# Fitting a minibinder to a DUF4265 domain

The site on this DUF4265 domain-containing protein from Bacteroidales poses a mixed chemical problem. Aromatic rings lie beside acidic side chains and loops with exposed backbone. Covering the rings can pay off, but any polar group buried along the way loses its water and needs a new partner. A binder has to satisfy both kinds of surface at once.

Target sequence: MKKGKHIKVLFHLEQDEDGYPPFSIEGLWCKKKGNDTYIVDNVPFYTYGISLGDEIRITKENGEYHFQSIVQPSGNSTLRVHFNDERMQIVRTKLLDMGCEVEISNLPSFISINVPPKVSLNGVEEFLTNMEKEYEGLGYEHGVIRH

Starting binder, 94 residues: DPAALFLAAMSSDPESRGKSFLSDLAHPDSEEDKTLLQFYIFYVFLFRRKKRENGGSAKGFTKDNVFKHFSPEEVAVIRKRLPPEVLDYLFSFQ

Predicted complex (target, then binder):
Amino acid sequence: MKKGKHIKVLFHLEQDEDGYPPFSIEGLWCKKKGNDTYIVDNVPFYTYGISLGDEIRITKENGEYHFQSIVQPSGNSTLRVHFNDERMQIVRTKLLDMGCEVEISNLPSFISINVPPKVSLNGVEEFLTNMEKEYEGLGYEHGVIRH
Amino acid sequence: DPAALFLAAMSSDPESRGKSFLSDLAHPDSEEDKTLLQFYIFYVFLFRRKKRENGGSAKGFTKDNVFKHFSPEEVAVIRKRLPPEVLDYLFSFQ
């Protein structure tokens, strides 16, 4: 648990027709911005429609903090890659070189990617599509498009 | 419902899976649970990729398309933890 101004905010996950994501909640670290607003300080792995840097409002329930609404969306987009292969390191390195931020989940095969507004989303998408063509076992998805 | 069967396989207590919001942070407790979670995410991403490439159809999506990306030990865990009918269903789509 982070100390000081960080709190963990719980985001409810709706499962789609494939049962994905296989969880009902994702906790994201957020830092205080204003009186009752916080900034998302994680790159989400499962939550859709939220990106790093979003300013959000929360509710408090039974000692827990819950996502309520977006106050101000950031300009960041979110992507995710699954690739059960050691060559994932190549993919991560290239994404970092392009100016993205990358978080590795508790599964080495699964990463979340923040694409800052100054980085070309089309360029990142082209790269990942090419990696899907090169690597049979690689897949990617969008978490949110802000570009 | 393959989603419900997957979730049951990921928990030793199926009743708690649908009720605990703090345990829903995708924290597998064992290497076997990690293997199942990796398989599920991998299946979904590859299944969706197959549909995207085939105009919305998953026809021809096989167990080998997924299992070849796992070690024999990992495949043994997946086959042990998932009922055979769940595995057959996951790869039966047109």
């Amino acid at each position: 648990m982070k100390k000081g101004k960080h709190i963990k905010v719980l985001f409810h996950l709706e499962q789609d027709e494939d049962g994905y994501p296989p969880f009902s909640i994702e906790g994201l670290w957020c830092k205080k911005k204003g009186n009752d607003t916080y900034i998302v300080d994680n790159v989400p792995f499962y939550t859709y429609g939220i990106s790093l840097g979003d300013e959000i409002r929360i509710t408090k329930e039974n000692g827990e903090y819950h996502f309520q609404s977006i106050v101000q969306p950031s300009g960041n987009s979110t992507l995710r890659v699954h690739f059960n292969d050691e060559r994932m390191q190549i993919v991560r390195t290239k994404l970092l070189d392009m100016g993205c931020e990358v978080e590795i989940s508790n599964l080495p095969s699964f990463i979340s990617i923040n694409v800052p507004p100054k980085v070309s989303l089309n360029g990142v998408e082209e790269f990942l599509t090419n990696m899907e063509k090169e690597y049979e076992g690689l897949g990617y998805e969008h978490g949110v498009i802000r570009h | 419902d393959p989603a419900a069967l997957f979730l049951a396989a990921m928990s030793s207590d199926p009743e708690s899976r649908g009720k605990s919001f703090l345990s829903d942070l995708a924290h597998p407790d064992s290497e076997e649970d990690k293997t199942l979670l990796q398989f599920y995410i991998f299946y979904v991403f590859l299944f969706r990729r197959k549909k995207r490439e085939n105009g919305g159809s998953a026809k021809g999506f096989t167990k080998d398309n997924v299992f070849k990306h796992f070690s024999p030990e990992e495949v043994a865990v997946i086959r042990k933890r998932l009922p055979p009918e769940v595995l057959d269903y996951l790869f039966s789509f047109q």

All structures and binding outcomes here come from computer prediction, and none has been measured. Each mutant is compared with the working design, meaning the best one so far. Swaps always refer to binder residues.

## Helix 3, the target's strands and an acidic loop

The binder's helix 3 runs across the site, and Q38S changes a residue partway along it. With this swap, the binder is predicted to bind more tightly. The glutamine only rests against target L107. Serine keeps that contact and hydrogen-bonds to target H82 and S109, while its backbone also bonds to H82. The shorter side chain probably lets the helix settle where these bonds can form. Q38S enters the working design.

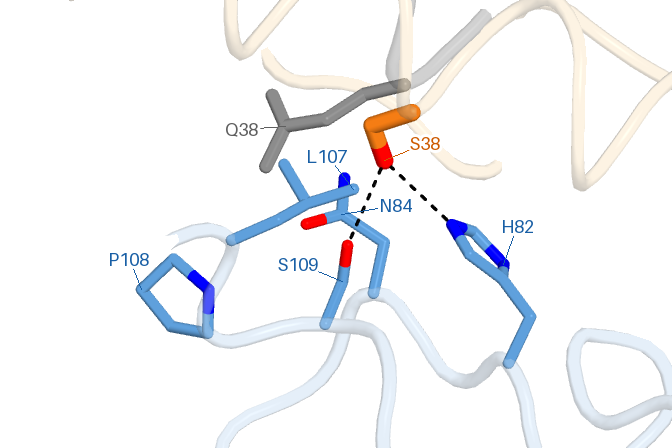
Q38S near target H82, L107 and S109, with the old side chain in gray, the new one in orange and target residues in blue. Each close-up shows one of several predicted models, with close polar atoms joined by dashes; the description keeps to bonds found in a majority of the models.

In the R48F mutant, farther along helix 3, the predicted hold on the target is far weaker. The arginine forms salt bridges with target D16, D18 and E141. With phenylalanine, no reliable bound arrangement emerges, so there are no new contacts to inspect. A likely cause is that an uncharged ring cannot compensate the clustered acids. R48 stays.

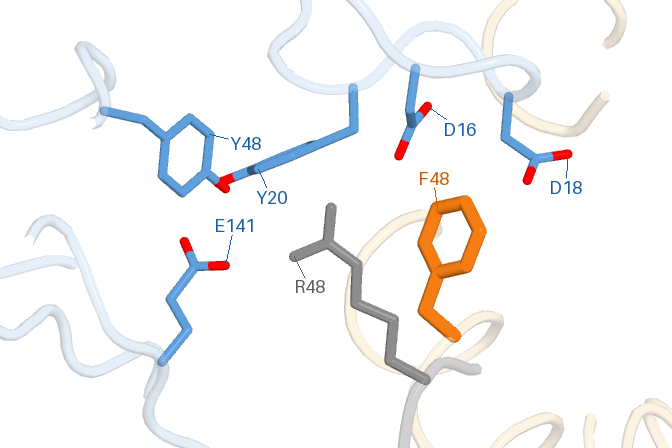
R48F with target D16, D18, Y20 and E141.

Versus the working design, F42Y is predicted to be a much weaker binder. The phenylalanine in helix 3 lies against target H82 and G137. Tyrosine adds contacts with target F83 and N84 and a hydrogen bond to the G137 backbone. However, binder S38 loses its backbone bond to H82, and binder F70 and E74 let go of N84. The extra hydroxyl may crowd a tight spot, displacing more than it contributes. The swap is dropped.

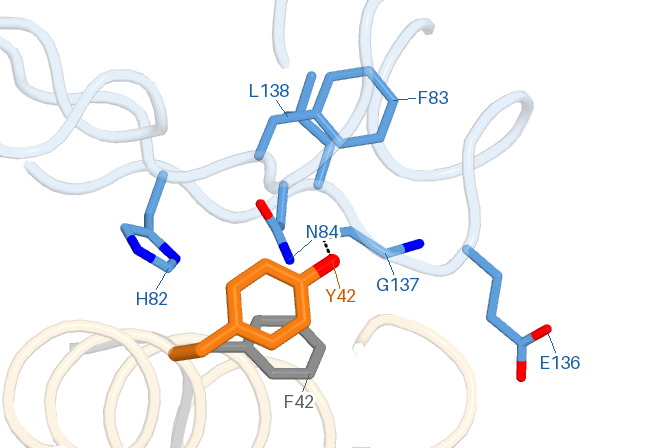
F42Y among target H82, F83, N84 and G137.

## Helix 4 and the start of helix 3

Carrying K68I/F70I, the binder is expected to be weaker than the working design. K68, in helix 4, forms a salt bridge with target E136, and F70, in the following loop, leans on target N84. Neither isoleucine finds a lasting partner, and binder H69 loses its backbone bond to N84. This flank seems to contribute, though the cost cannot be divided between the swaps. Neither is kept.

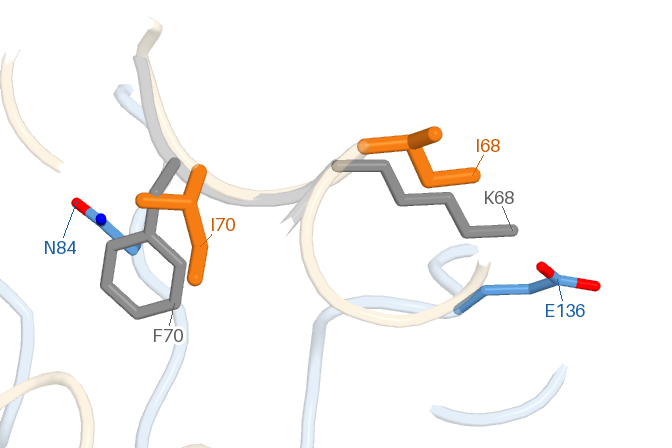
K68I/F70I with target N84 and E136.

After K34N/I41Y, both in helix 3, the modelled grip is far looser. In the working design, K34 touches target L107 and bonds to the backbone of target N106, while I41 sits against target H82 and F110. The mutant has no dependable placement on the target. Asparagine may be too short to reach, or tyrosine too large to fit, and either could be responsible. Both are discarded.

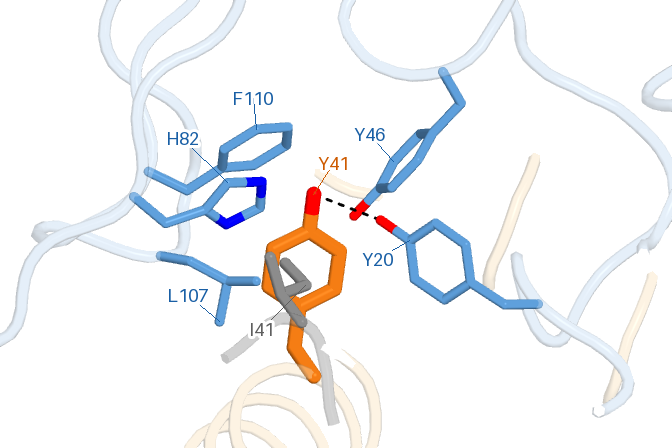
I41Y with target Y20, Y46, H82 and F110.

For L37V, early in helix 3, essentially no effect on affinity is expected. Valine touches the same target residues as leucine, F23 and L107, so a smaller aliphatic group appears adequate here. Elsewhere, gains and losses are mixed: binder I41 picks up target Y20 as binder Y40 releases it. With no clear advantage, leucine remains.

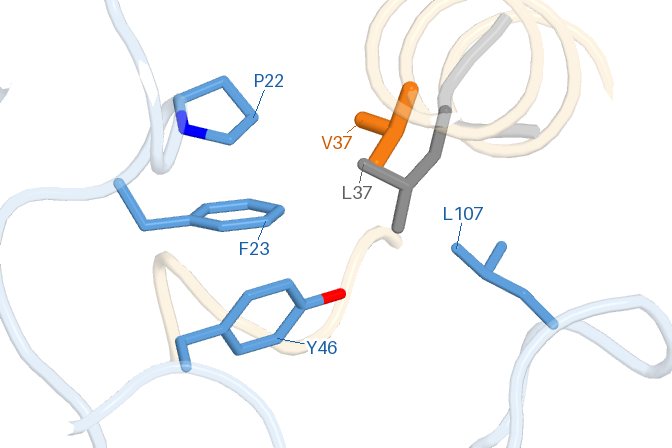
L37V beside target F23 and L107.

With L37F at the same position, the binder is predicted to bind more loosely. The ring keeps target F23 but trades L107 for P22, and the neighboring binder S38 loses a hydrogen bond to target H82. Taken with the valine result, this suggests that a compact side chain suits the space between F23 and L107, while a ring disturbs the seating of the helix. L37 stays.

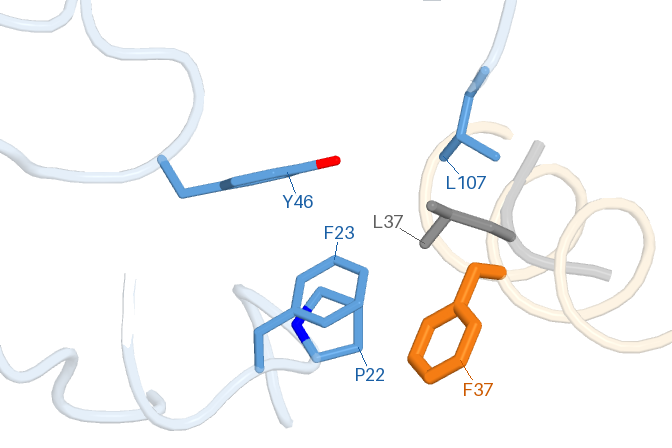
L37F with target P22, F23 and L107.

## The later turns of helix 3

In the F42A/R49K mutant, the computed hold on the target is far stronger. Alanine gives up the ring's contact with target G137 and only grazes H82, while binder L46 now reaches G137 and binder F45 reaches target R80. Like the arginine before it, K49 bonds to the backbone of target E132, E136 and L138, and it adds Y135.

This stretch, where a target helix ends, offers carbonyl oxygens well suited to a positively charged donor. Less bulk at 42 might also let the binder sit closer. This mutant alone cannot say which swap matters more, and both join Q38S in the working design.

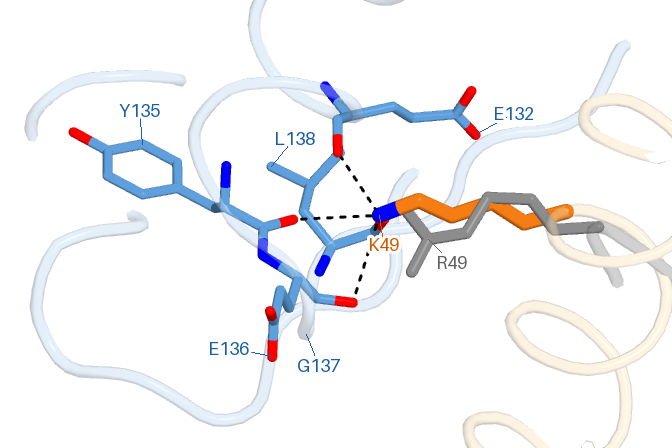
R49K with target E132, Y135, E136 and L138.

Versus this new working design, K49L/F70D is predicted to be by far the weaker binder. Leucine cannot donate the lysine's hydrogen bonds to the target backbone, and aspartate replaces the loop ring that covers target N84. No trustworthy complex is obtained. Stranded carbonyls are a plausible explanation, but the new negative charge at 70 could also hurt. The pair is rejected.

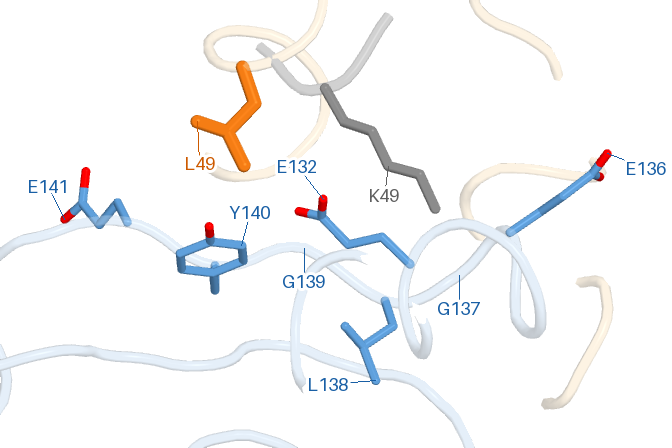
K49L with target E132, E136, G137 and L138.

Carrying R48F, now on the updated background, the binder is expected to be weaker. This time the complex can be inspected: the ring merely lies against target D18, and the position's salt bridges to D16, D18 and E141 are gone. Losses on both backgrounds support the idea that this acidic cluster needs a positive partner. Arginine is retained.

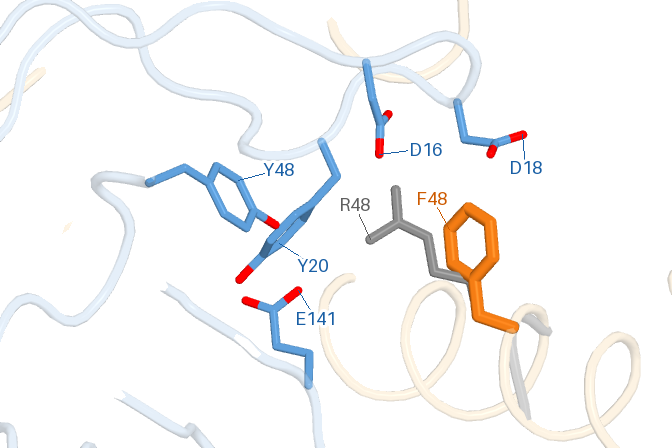
R48F with target D16, D18 and E141.

## The rim and the center of the site

After A26Q, in the loop leading toward helix 3, the binder is predicted to hold on about as tightly as before. Alanine touches target F23 and Y46. Glutamine keeps F23, exchanges Y46 for target E26, and bonds to the backbone of target I25. The new bond may do little more than replace one with water, as often happens at an interface's edge. A26 remains.

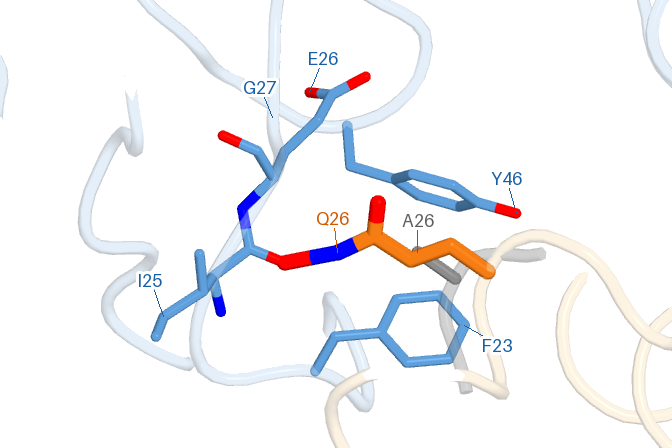
A26Q near target F23, I25, E26 and Y46.

K49R restores the original residue in helix 3, and no real change in affinity is expected. Arginine bonds to the same backbone groups of target E132, Y135, E136 and L138 as lysine does, so either cation seems to serve. Because this mutant still carries A42, it also separates the earlier pair: the large predicted gain from F42A/R49K most likely comes from F42A. The working design keeps lysine.

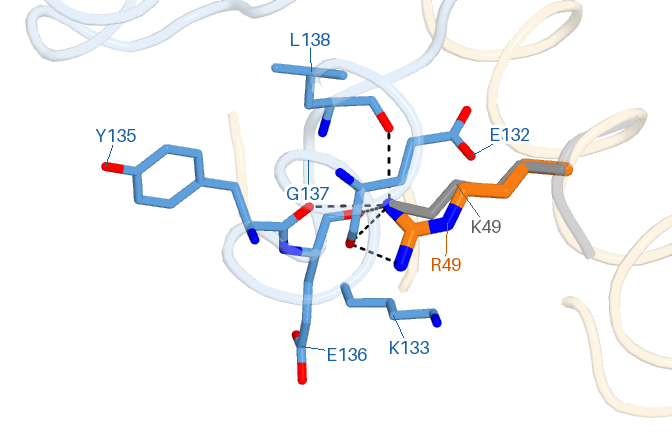
K49R with target E132, Y135, E136 and L138.

With F45W/E74Y, the binder is predicted to bind far more loosely. F45, in helix 3, nestles among target Y20, R80, H82, F110 and G139 through E141. Tryptophan keeps these neighbors and adds target V81, but binder I41 loses target Y46. In helix 5, E74 hydrogen-bonds to target N84, whereas tyrosine makes no persistent contact. An overfilled pocket, the missing bond or both could explain the drop. Neither swap goes forward.

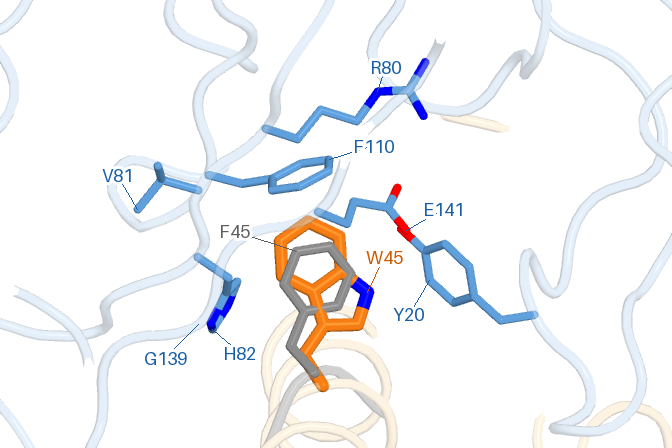
F45W surrounded by target Y20, R80, V81, H82, F110 and E141.

In the A3L mutant, the modelled hold on the target is essentially unchanged. Near the start of helix 1, both alanine and leucine touch only target G19. The added carbons find no further partner, which suggests that there is no pocket here to fill. Alanine stays.

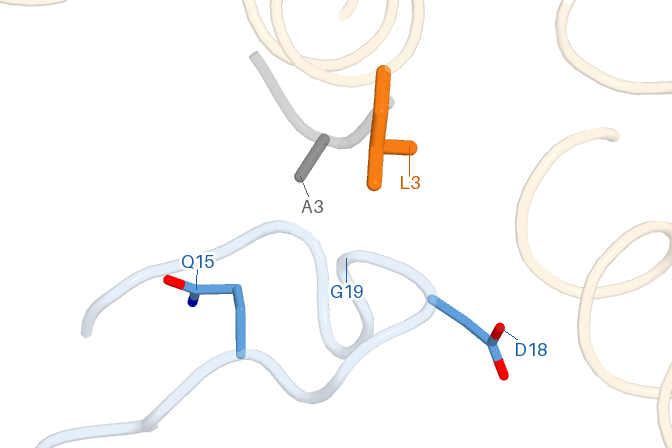
A3L near target Q15, D18 and G19.

## Around the target's E132 and F23

Versus the working design, K49M/R52K is predicted to be a much weaker binder. Methionine still touches target E132 but makes none of the lysine's bonds to the backbone. One turn farther along helix 3, lysine fails to maintain the salt bridge from R52 to E132. Even binder S38 loses its bonds to target H82, hinting that the helix shifts. The result echoes K49L/F70D, although both mutants carry a second swap that may share the blame. These swaps are dropped.

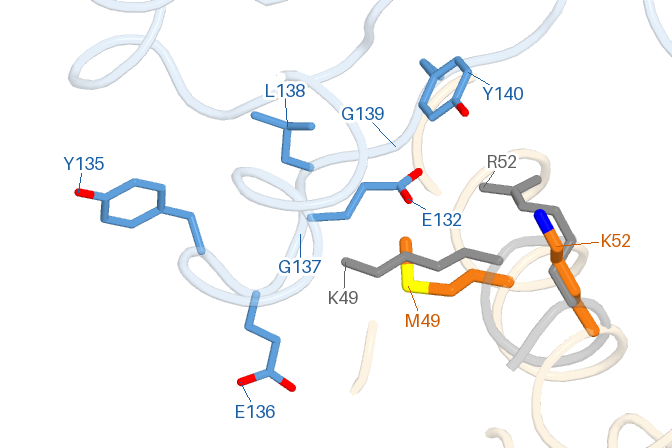
K49M/R52K with target E132, Y135, E136 and L138.

Carrying A26Q/K49R, the binder is expected to be about equal to the working design. The loop glutamine again bonds to the backbone of target I25 and gives up target Y46, and the arginine preserves the lysine's backbone bonds. Two individually neutral swaps show no added benefit together, and neither is taken up.

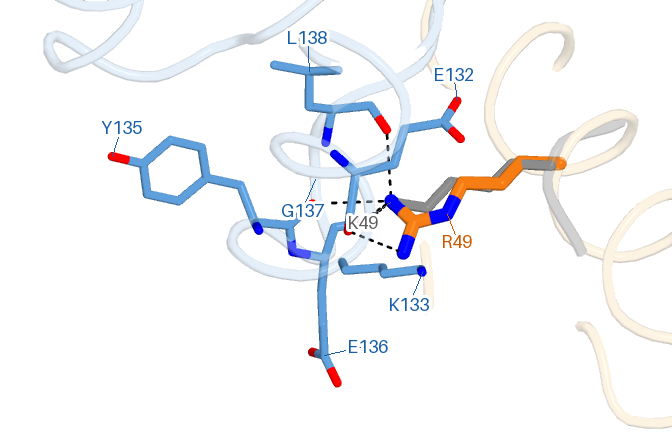
K49R beside target E132, Y135, E136 and L138.

After A26I/F47R, the predicted grip is about as tight as before. Isoleucine keeps the loop's contacts with target F23 and Y46 and extends to target I25 and E26. In helix 3, arginine turns a simple contact with target D18 into a salt bridge, while binder Y40 loses its bond to the backbone of target G19. These attractive-looking additions bring no clear net gain, and the contacts do not settle why. The working design stands.

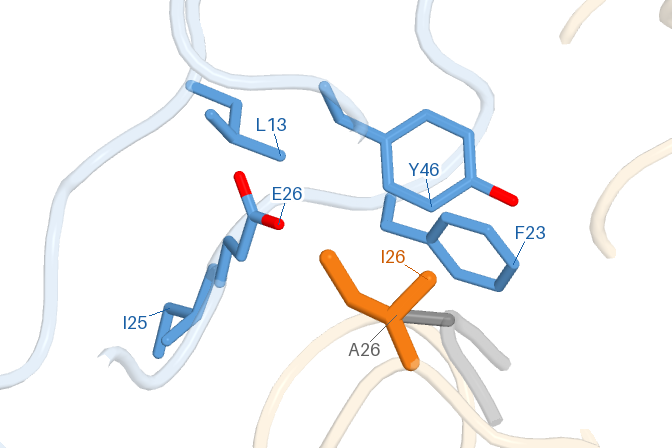
A26I with target F23, I25, E26 and Y46.

## What this target wants

The best design overall is Q38S/F42A/R49K, with a confidently modelled interface and far stronger predicted binding than the starting binder.

Final sequence: DPAALFLAAMSSDPESRGKSFLSDLAHPDSEEDKTLLSFYIAYVFLFRKKKRENGGSAKGFTKDNVFKHFSPEEVAVIRKRLPPEVLDYLFSFQ

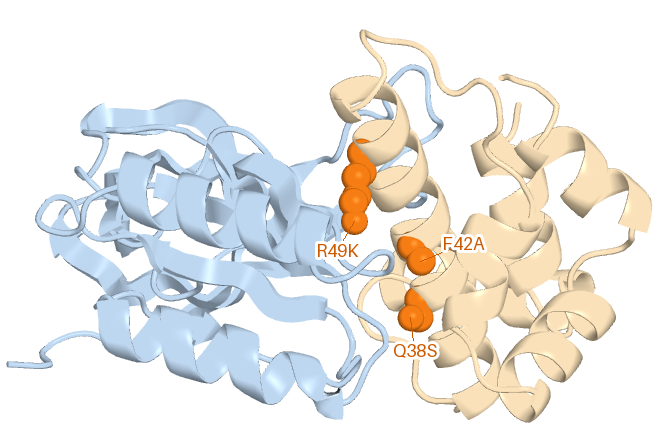
The whole final complex, with the target in pale blue, the binder in pale orange and side chains that differ from the start as orange spheres.

The predictions favor a binder whose helix 3 carries the interface, with small side chains beside target H82: a hydrogen-bonding serine at 38 and an alanine at 42. Around them, they favor leucine or valine at 37, against target F23 and L107. Binder I41 and F45 cover target H82 and F110 and appear worth preserving, though larger replacements were tried only alongside other swaps.

The helix's later turns call for positive charge. The predictions favor arginine at 48 for target D16, D18 and E141, and either lysine or arginine at 49 for the backbone around target E132 to L138. On evidence from paired swaps, they also favor keeping binder R52 for target E132, and binder K68, F70 and E74 for target E136 and N84. Binder positions 3 and 26 tolerate larger residues without evident reward.

The changes to avoid, by these predictions, are rings at 37 or 42 and hydrophobic replacements for the cations at 48 and 49. An extra contact is a poor guide by itself, since what the models seem to reward is a helix that sits comfortably with its polar partners satisfied.